Single-residue swaps in a nanobody designed against an Adhaeribacter acyl carrier protein

Target, acyl carrier protein from Adhaeribacter: MRPKKVLLNEKSVYNRIKTEWQISEEFPQLKKMPLKKLGVSALEINWLLNTMEGEYQCNIVENNVSLGMPLEDFVHIIMQANGQ

Starting nanobody: QVQLVESGGGSVQAGGSLRLSCAASGNTSSILVMGWFRQGPGKEREGVASINTDRGNIYYTDSVKGRFTISQDNAKNTIYLQMNSLKPEDTAMYFCAGLARDRRARSGSRGADYWGRGTQVTVSS

Predicted structure:
Amino acid sequence: MRPKKVLLNEKSVYNRIKTEWQISEEFPQLKKMPLKKLGVSALEINWLLNTMEGEYQCNIVENNVSLGMPLEDFVHIIMQANGQ
Amino acid sequence: QVQLVESGGGSVQAGGSLRLSCAASGNTSSILVMGWFRQGPGKEREGVASINTDRGNIYYTDSVKGRFTISQDNAKNTIYLQMNSLKPEDTAMYFCAGLARDRRARSGSRGADYWGRGTQVTVSS
Repeated sequence: MRPKKVLLNEKSVYNRIKTEWQISEEFPQLKKMPLKKLGVSALEINWLLNTMEGEYQCNIVENNVSLGMPLEDFVHIIMQANGQ
Repeated sequence: QVQLVESGGGSVQAGGSLRLSCAASGNTSSILVMGWFRQGPGKEREGVASINTDRGNIYYTDSVKGRFTISQDNAKNTIYLQMNSLKPEDTAMYFCAGLARDRRARSGSRGADYWGRGTQVTVSS
């Protein structure tokens, strides 16, 4: 039996990303940092997106993901896929 | 307990094509994501393409979109990278890589949990 669609919280998405990508810093400009500067690989992006698709029962379109994009834009892609 | 072995590297002129293969062996059921990294002369290693082995979802880095295609043959625990329209800047050592399903016990290394030895791709102008 699969759970009902889980409502996404932007703060929880940031926290999940920090945990999975082992980001320990809490400085104010973290949201503006490009994914490339966070040391994120294509494999790590794929792992996170596919894991979250299963947890939130949504389809996250990865074609618009760029390593040059700021973390906040990446989070918005995830939020939009969930209908938020 | 996972071994990744690349093949298919070589030399080719600009505009040409190559197909890389990566065969996984050992505890292959522990792998969720497989893909490719590359490291060019004087450059940092970068992720190129990845595929989720359960769902088949695919990601490419921007510089290879439209030219490279990743695919899988789950019966053979093998992924492929079809590289078309090759450019001199694609010259690099290409590494097969994998991410474990359970990452709580990973080594702390960023990028990937499993690594192959690499295969050289050289694109001459």

The site centers on a target helix that presents hydrophobic Leu43 and Trp47 beside polar Asn46 and Asn50. Binder Val33, Phe37, Ser50 and Leu99 surround Leu43, while binder Leu32, Val33, Leu99 and Arg103 lie against Trp47. The binder's CDR2 loop meets the asparagines, and its Arg55 and Arg110 form salt bridges with target Glu53 and Glu44, respectively. Numbering is sequential along each chain and follows no antibody scheme.

All structures and outcomes are computed rather than measured, with effects on binding read from the interface scores of predicted complexes. Each variant makes one swap in the incumbent, the best binder so far.

The first variant changes CDR2 Ile58 to Asn. The isoleucine's backbone hydrogen-bonds to target Glu62. The score is essentially unchanged, and the starting design remains the incumbent. Asn58 only grazes target Asn46 and Glu62, suggesting that the backbone bond contributes little here.

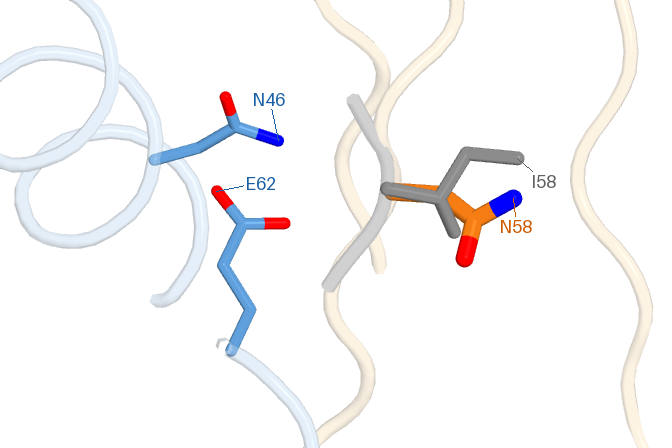
Ile58 to Asn near target Asn46 and Glu62, with the old side chain in gray, the new one in orange and target residues in blue. Only one of the repeated predictions is pictured each time, with dashes for its possible hydrogen bonds; the description keeps to bonds found in a majority of the models.

Leu99 to Val alters a CDR3 residue that rests against target Leu43, Glu44 and Trp47. The calculation disfavors the swap, and leucine stays. No reliable pose emerges, so new contacts are unknown, but the shorter valine may be unable to span this surface.

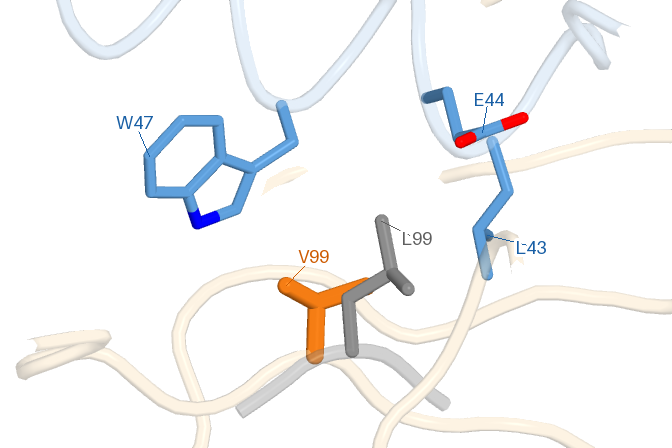
Leu99 to Val, with target Leu43, Glu44 and Trp47.

In CDR1, Gly35 to Phe replaces a residue in marginal contact with target Leu43. This variant is inferior by the score and is dropped. Its placement on the target is uncertain; the ring plausibly takes up space that Leu43 needs.

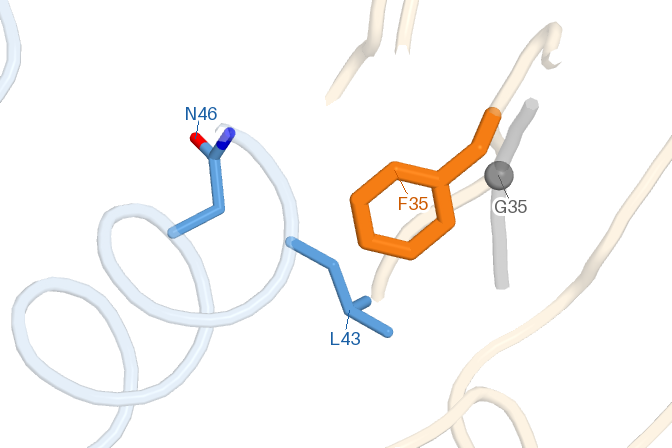
Gly35 to Phe, with target Leu43 and Asn46.

Gly98 to Pro changes a CDR3 residue that also just brushes target Leu43. It is disfavored by the calculation, so glycine is retained. The complex is not confidently predicted. Proline restricts the backbone and removes its amide hydrogen, which could distort the base of the loop.

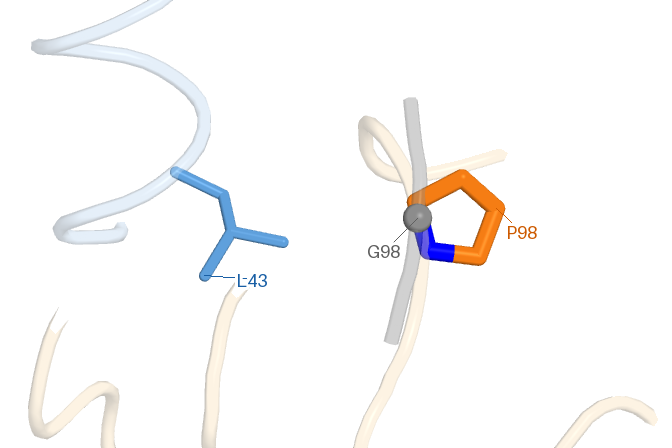
Gly98 to Pro laid onto the earlier design's pose, with target Leu43.

The next swap is Val33 to Trp in CDR1, where valine sits against target Leu43, Asn46 and Trp47. By the score it is inferior, and the incumbent stands. There is no dependable pose to inspect, though an indole is probably too bulky for a position already so close to the helix.

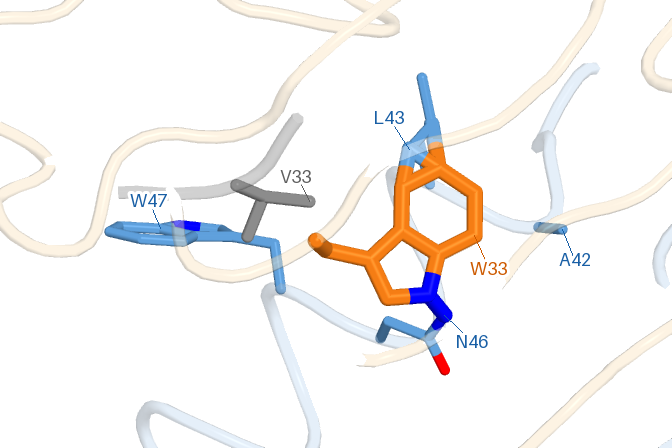
Val33 to Trp, with target Ala42, Leu43, Asn46 and Trp47.

Leu99 to Trp returns to the side chain that lies across target Leu43, Glu44 and Trp47. The calculation disfavors it, and it is set aside. The binding mode is again unresolved. Since both a smaller and a larger hydrophobic residue fare worse, leucine's size and shape seem to matter.

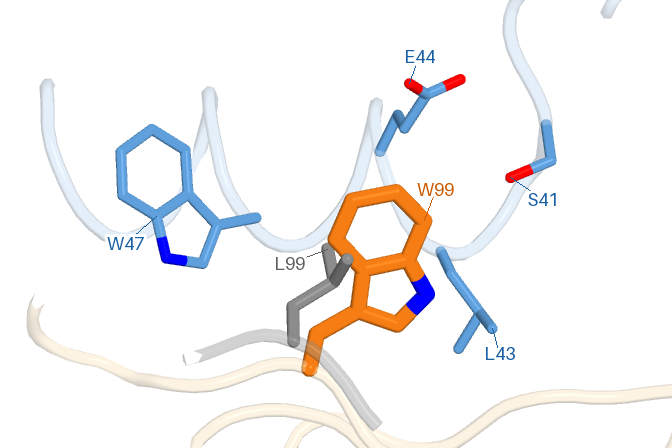
Leu99 to Trp, with target Ser41, Leu43, Glu44 and Trp47.

At the start of CDR3, Ala97 to Trp enlarges a residue that scarcely reaches target Leu43. The result is inferior by the score, and alanine remains. The prediction gives no trustworthy arrangement; crowding near Leu43 or within the nanobody is a possible cause.

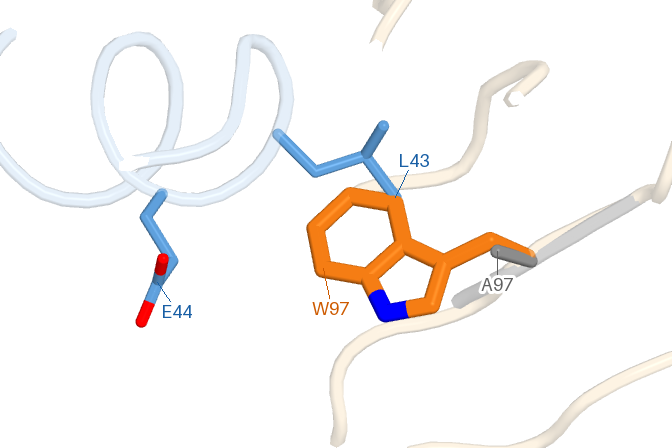
Ala97 to Trp laid onto the earlier design's pose, with target Leu43 and Glu44.

Arg103 to His replaces a CDR3 side chain that leans on target Trp47. The calculation rates it about level with the incumbent, and it is not adopted. His103 keeps the Trp47 contact and both touches and hydrogen-bonds to target Glu44. Binder Ala105 gains contacts with target Glu20, Trp21 and Gln22, while binder Ser50 loses its hydrogen bond to the backbone of target Ala42. The gains and the loss may offset each other.

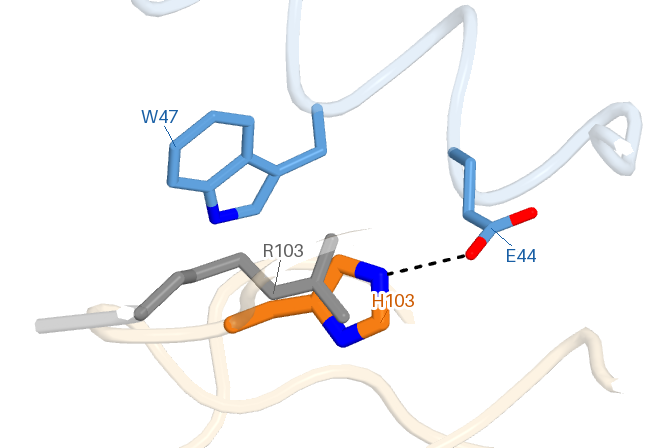
Arg103 to His, with target Glu44 and Trp47.

In CDR2, Ile51 to Thr changes a residue with only a glancing contact to target Asn46. The variant is far superior by the score and becomes the incumbent. Thr51 itself still hardly meets Asn46, but binder Asn52 now hydrogen-bonds to that residue, and binder Asp54 settles against target Asn50 and hydrogen-bonds to it. The benefit is probably indirect, with threonine letting the loop align its polar groups with the target's amides.

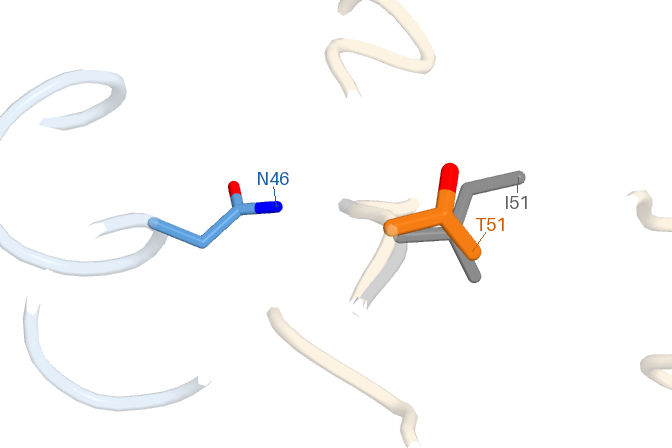
Ile51 to Thr, with target Asn46.

Gly111 to Ala adds a methyl group in CDR3, at a residue that in this incumbent only skims target Glu44. The calculation favors the swap, which is carried forward with Thr51. Ala111 remains just as peripheral, while binder Tyr59 exchanges its contact with target Ala42 for contacts with Asn46 and Leu49. Alanine may stiffen the loop, but its own contacts do not explain the gain.

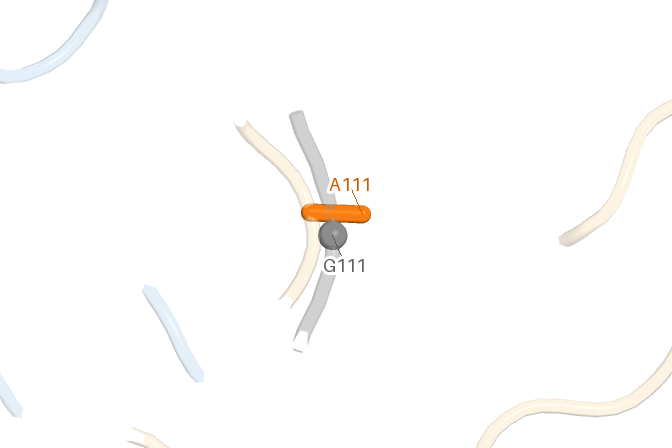
Gly111 to Ala, with no target residue close enough to be drawn.

Gly35 to Lys revisits the CDR1 glycine at the edge of target Leu43. It is strongly disfavored by the calculation and discarded. No credible pose is found, and a long, charged side chain is likely a poor neighbor for the hydrophobic leucine.

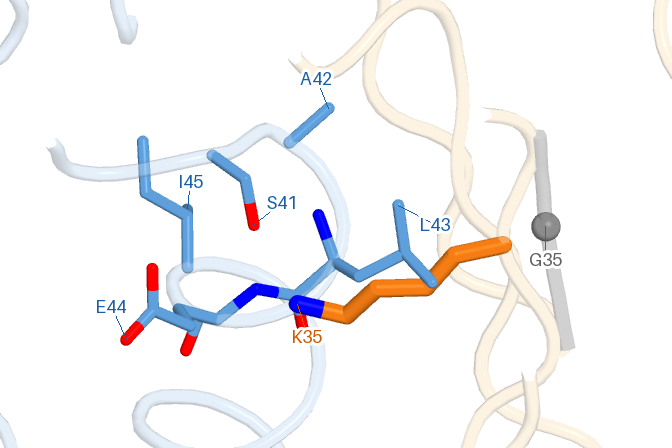
Gly35 to Lys laid onto the earlier design's pose, with target Ser41 through Ile45.

Thr51 to Val substitutes a methyl for the hydroxyl of a residue that lightly touches target Asn46. This variant is far inferior by the score, so threonine stays. Val51 makes the same faint contact, but binder Asn52 loses its bond to target Asn46 and binder Asp54 leaves target Asn50. Valine nearly matches threonine in shape yet, like isoleucine, does not support these contacts, which points to the hydroxyl as the feature that organizes the loop.

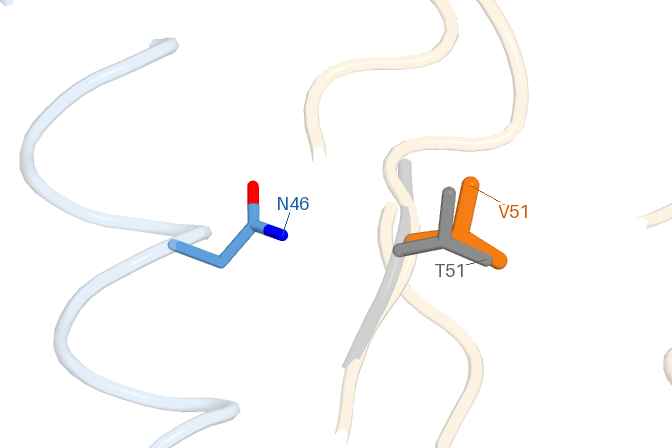
Thr51 to Val, with target Asn46.

Asp54 to Gln changes the CDR2 residue that touches and hydrogen-bonds to target Asn50. The calculation disfavors it by a wide margin, and aspartate is kept. Gln54 has no consistent target contact, and binder Asn52 loses its bond to target Asn46. Binder Tyr59 shifts from target Ile45 and Leu49 to Ala42, while binder Asn57 comes against target Asn50. The longer, neutral side chain apparently cannot hold aspartate's place in the polar network.

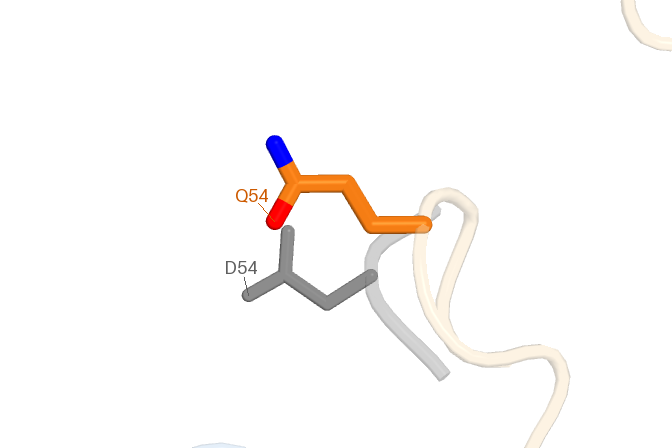
Asp54 to Gln, with the old binder laid onto the new pose and no target residue near enough to be drawn.

Ile58 to Ala trims a residue that now only brushes target Asn46. By the score it is far inferior, leaving the incumbent in place. Ala58 grazes target Asn46 and Glu62, but the bond from binder Asn52 to Asn46 disappears, as do binder Asp54's contacts with target Asn50. Some bulk at position 58 may brace CDR2. That would fit the tolerance of asparagine, although that swap was made before these contacts had formed.

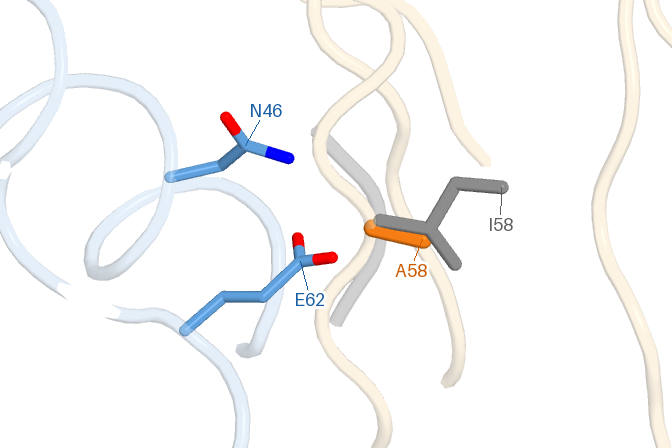
Ile58 to Ala, with target Asn46 and Glu62.

Gly35 to Ala makes the smallest possible addition to the glycine bordering target Leu43. The calculation strongly disfavors it, and glycine stays. As with phenylalanine and lysine, the pose is uncertain. Together these variants suggest that there is no room for a side chain, or that the backbone here requires glycine.

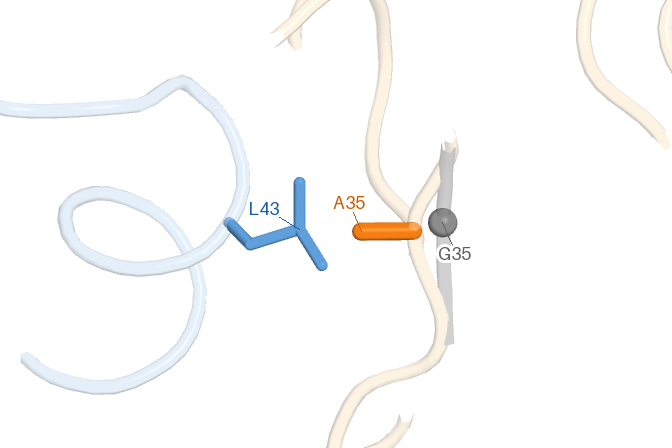
Gly35 to Ala laid onto the earlier design's pose, with target Leu43.

Asn57 to Lys alters a CDR2 residue whose backbone hydrogen-bonds to target Asn46. The variant is far superior by the score and becomes the incumbent. Lys57 preserves that bond, lies along target Glu53 and Glu62, and forms a salt bridge with Glu53. It also hydrogen-bonds to target Asn59 and the backbone of target Ile60. Lysine's reach and positive charge likely suit this acidic, acceptor-rich patch.

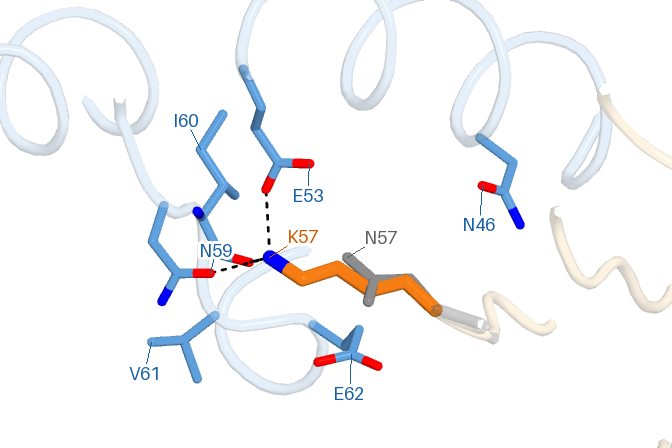
Asn57 to Lys, with target Asn46, Glu53, Asn59, Ile60, Val61 and Glu62.

The best design overall combines Ile51 to Thr, Gly111 to Ala and Asn57 to Lys. It is far superior to the starting nanobody by the score, and its interface is predicted with confidence.

Final nanobody: QVQLVESGGGSVQAGGSLRLSCAASGNTSSILVMGWFRQGPGKEREGVASTNTDRGKIYYTDSVKGRFTISQDNAKNTIYLQMNSLKPEDTAMYFCAGLARDRRARSGSRAADYWGRGTQVTVSS

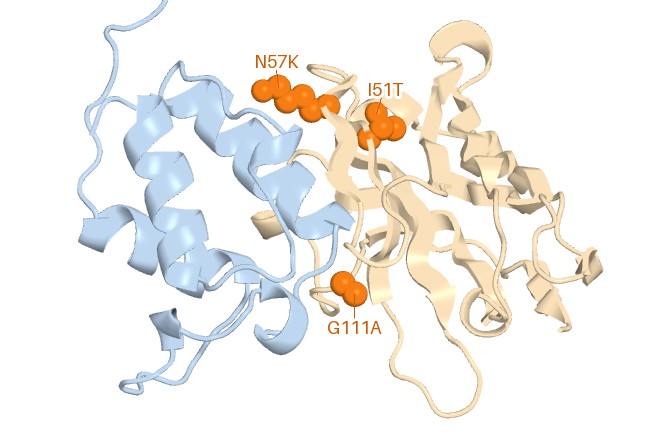
The final complex, with the target in pale blue, the binder in pale orange and side chains that differ from the start as orange spheres.

Against this target, the predictions favor a close hydrophobic fit around target Leu43 and Trp47, supplied by binder Leu32, Val33, Phe37 and Leu99. They favor keeping binder Gly35, Ala97 and Gly98 nearby. The changes to avoid are tryptophan at 33, 97 or 99, valine at 99, proline at 98, and even a methyl group at 35.

Along the polar part of the helix, the predictions favor binder Asn52 and Asp54 bonded to target Asn46 and Asn50, apparently supported by a hydroxyl-bearing Thr51 and a side chain larger than alanine at 58. Isoleucine or valine at 51 and glutamine at 54 go with loss of that network. The target's acidic residues are met by long, positive side chains: binder Lys57 at Glu53, and binder Arg110, which was never varied, at Glu44. Alanine is preferred to glycine at binder position 111, which, like position 51, affects predicted binding while making almost no contact with the target.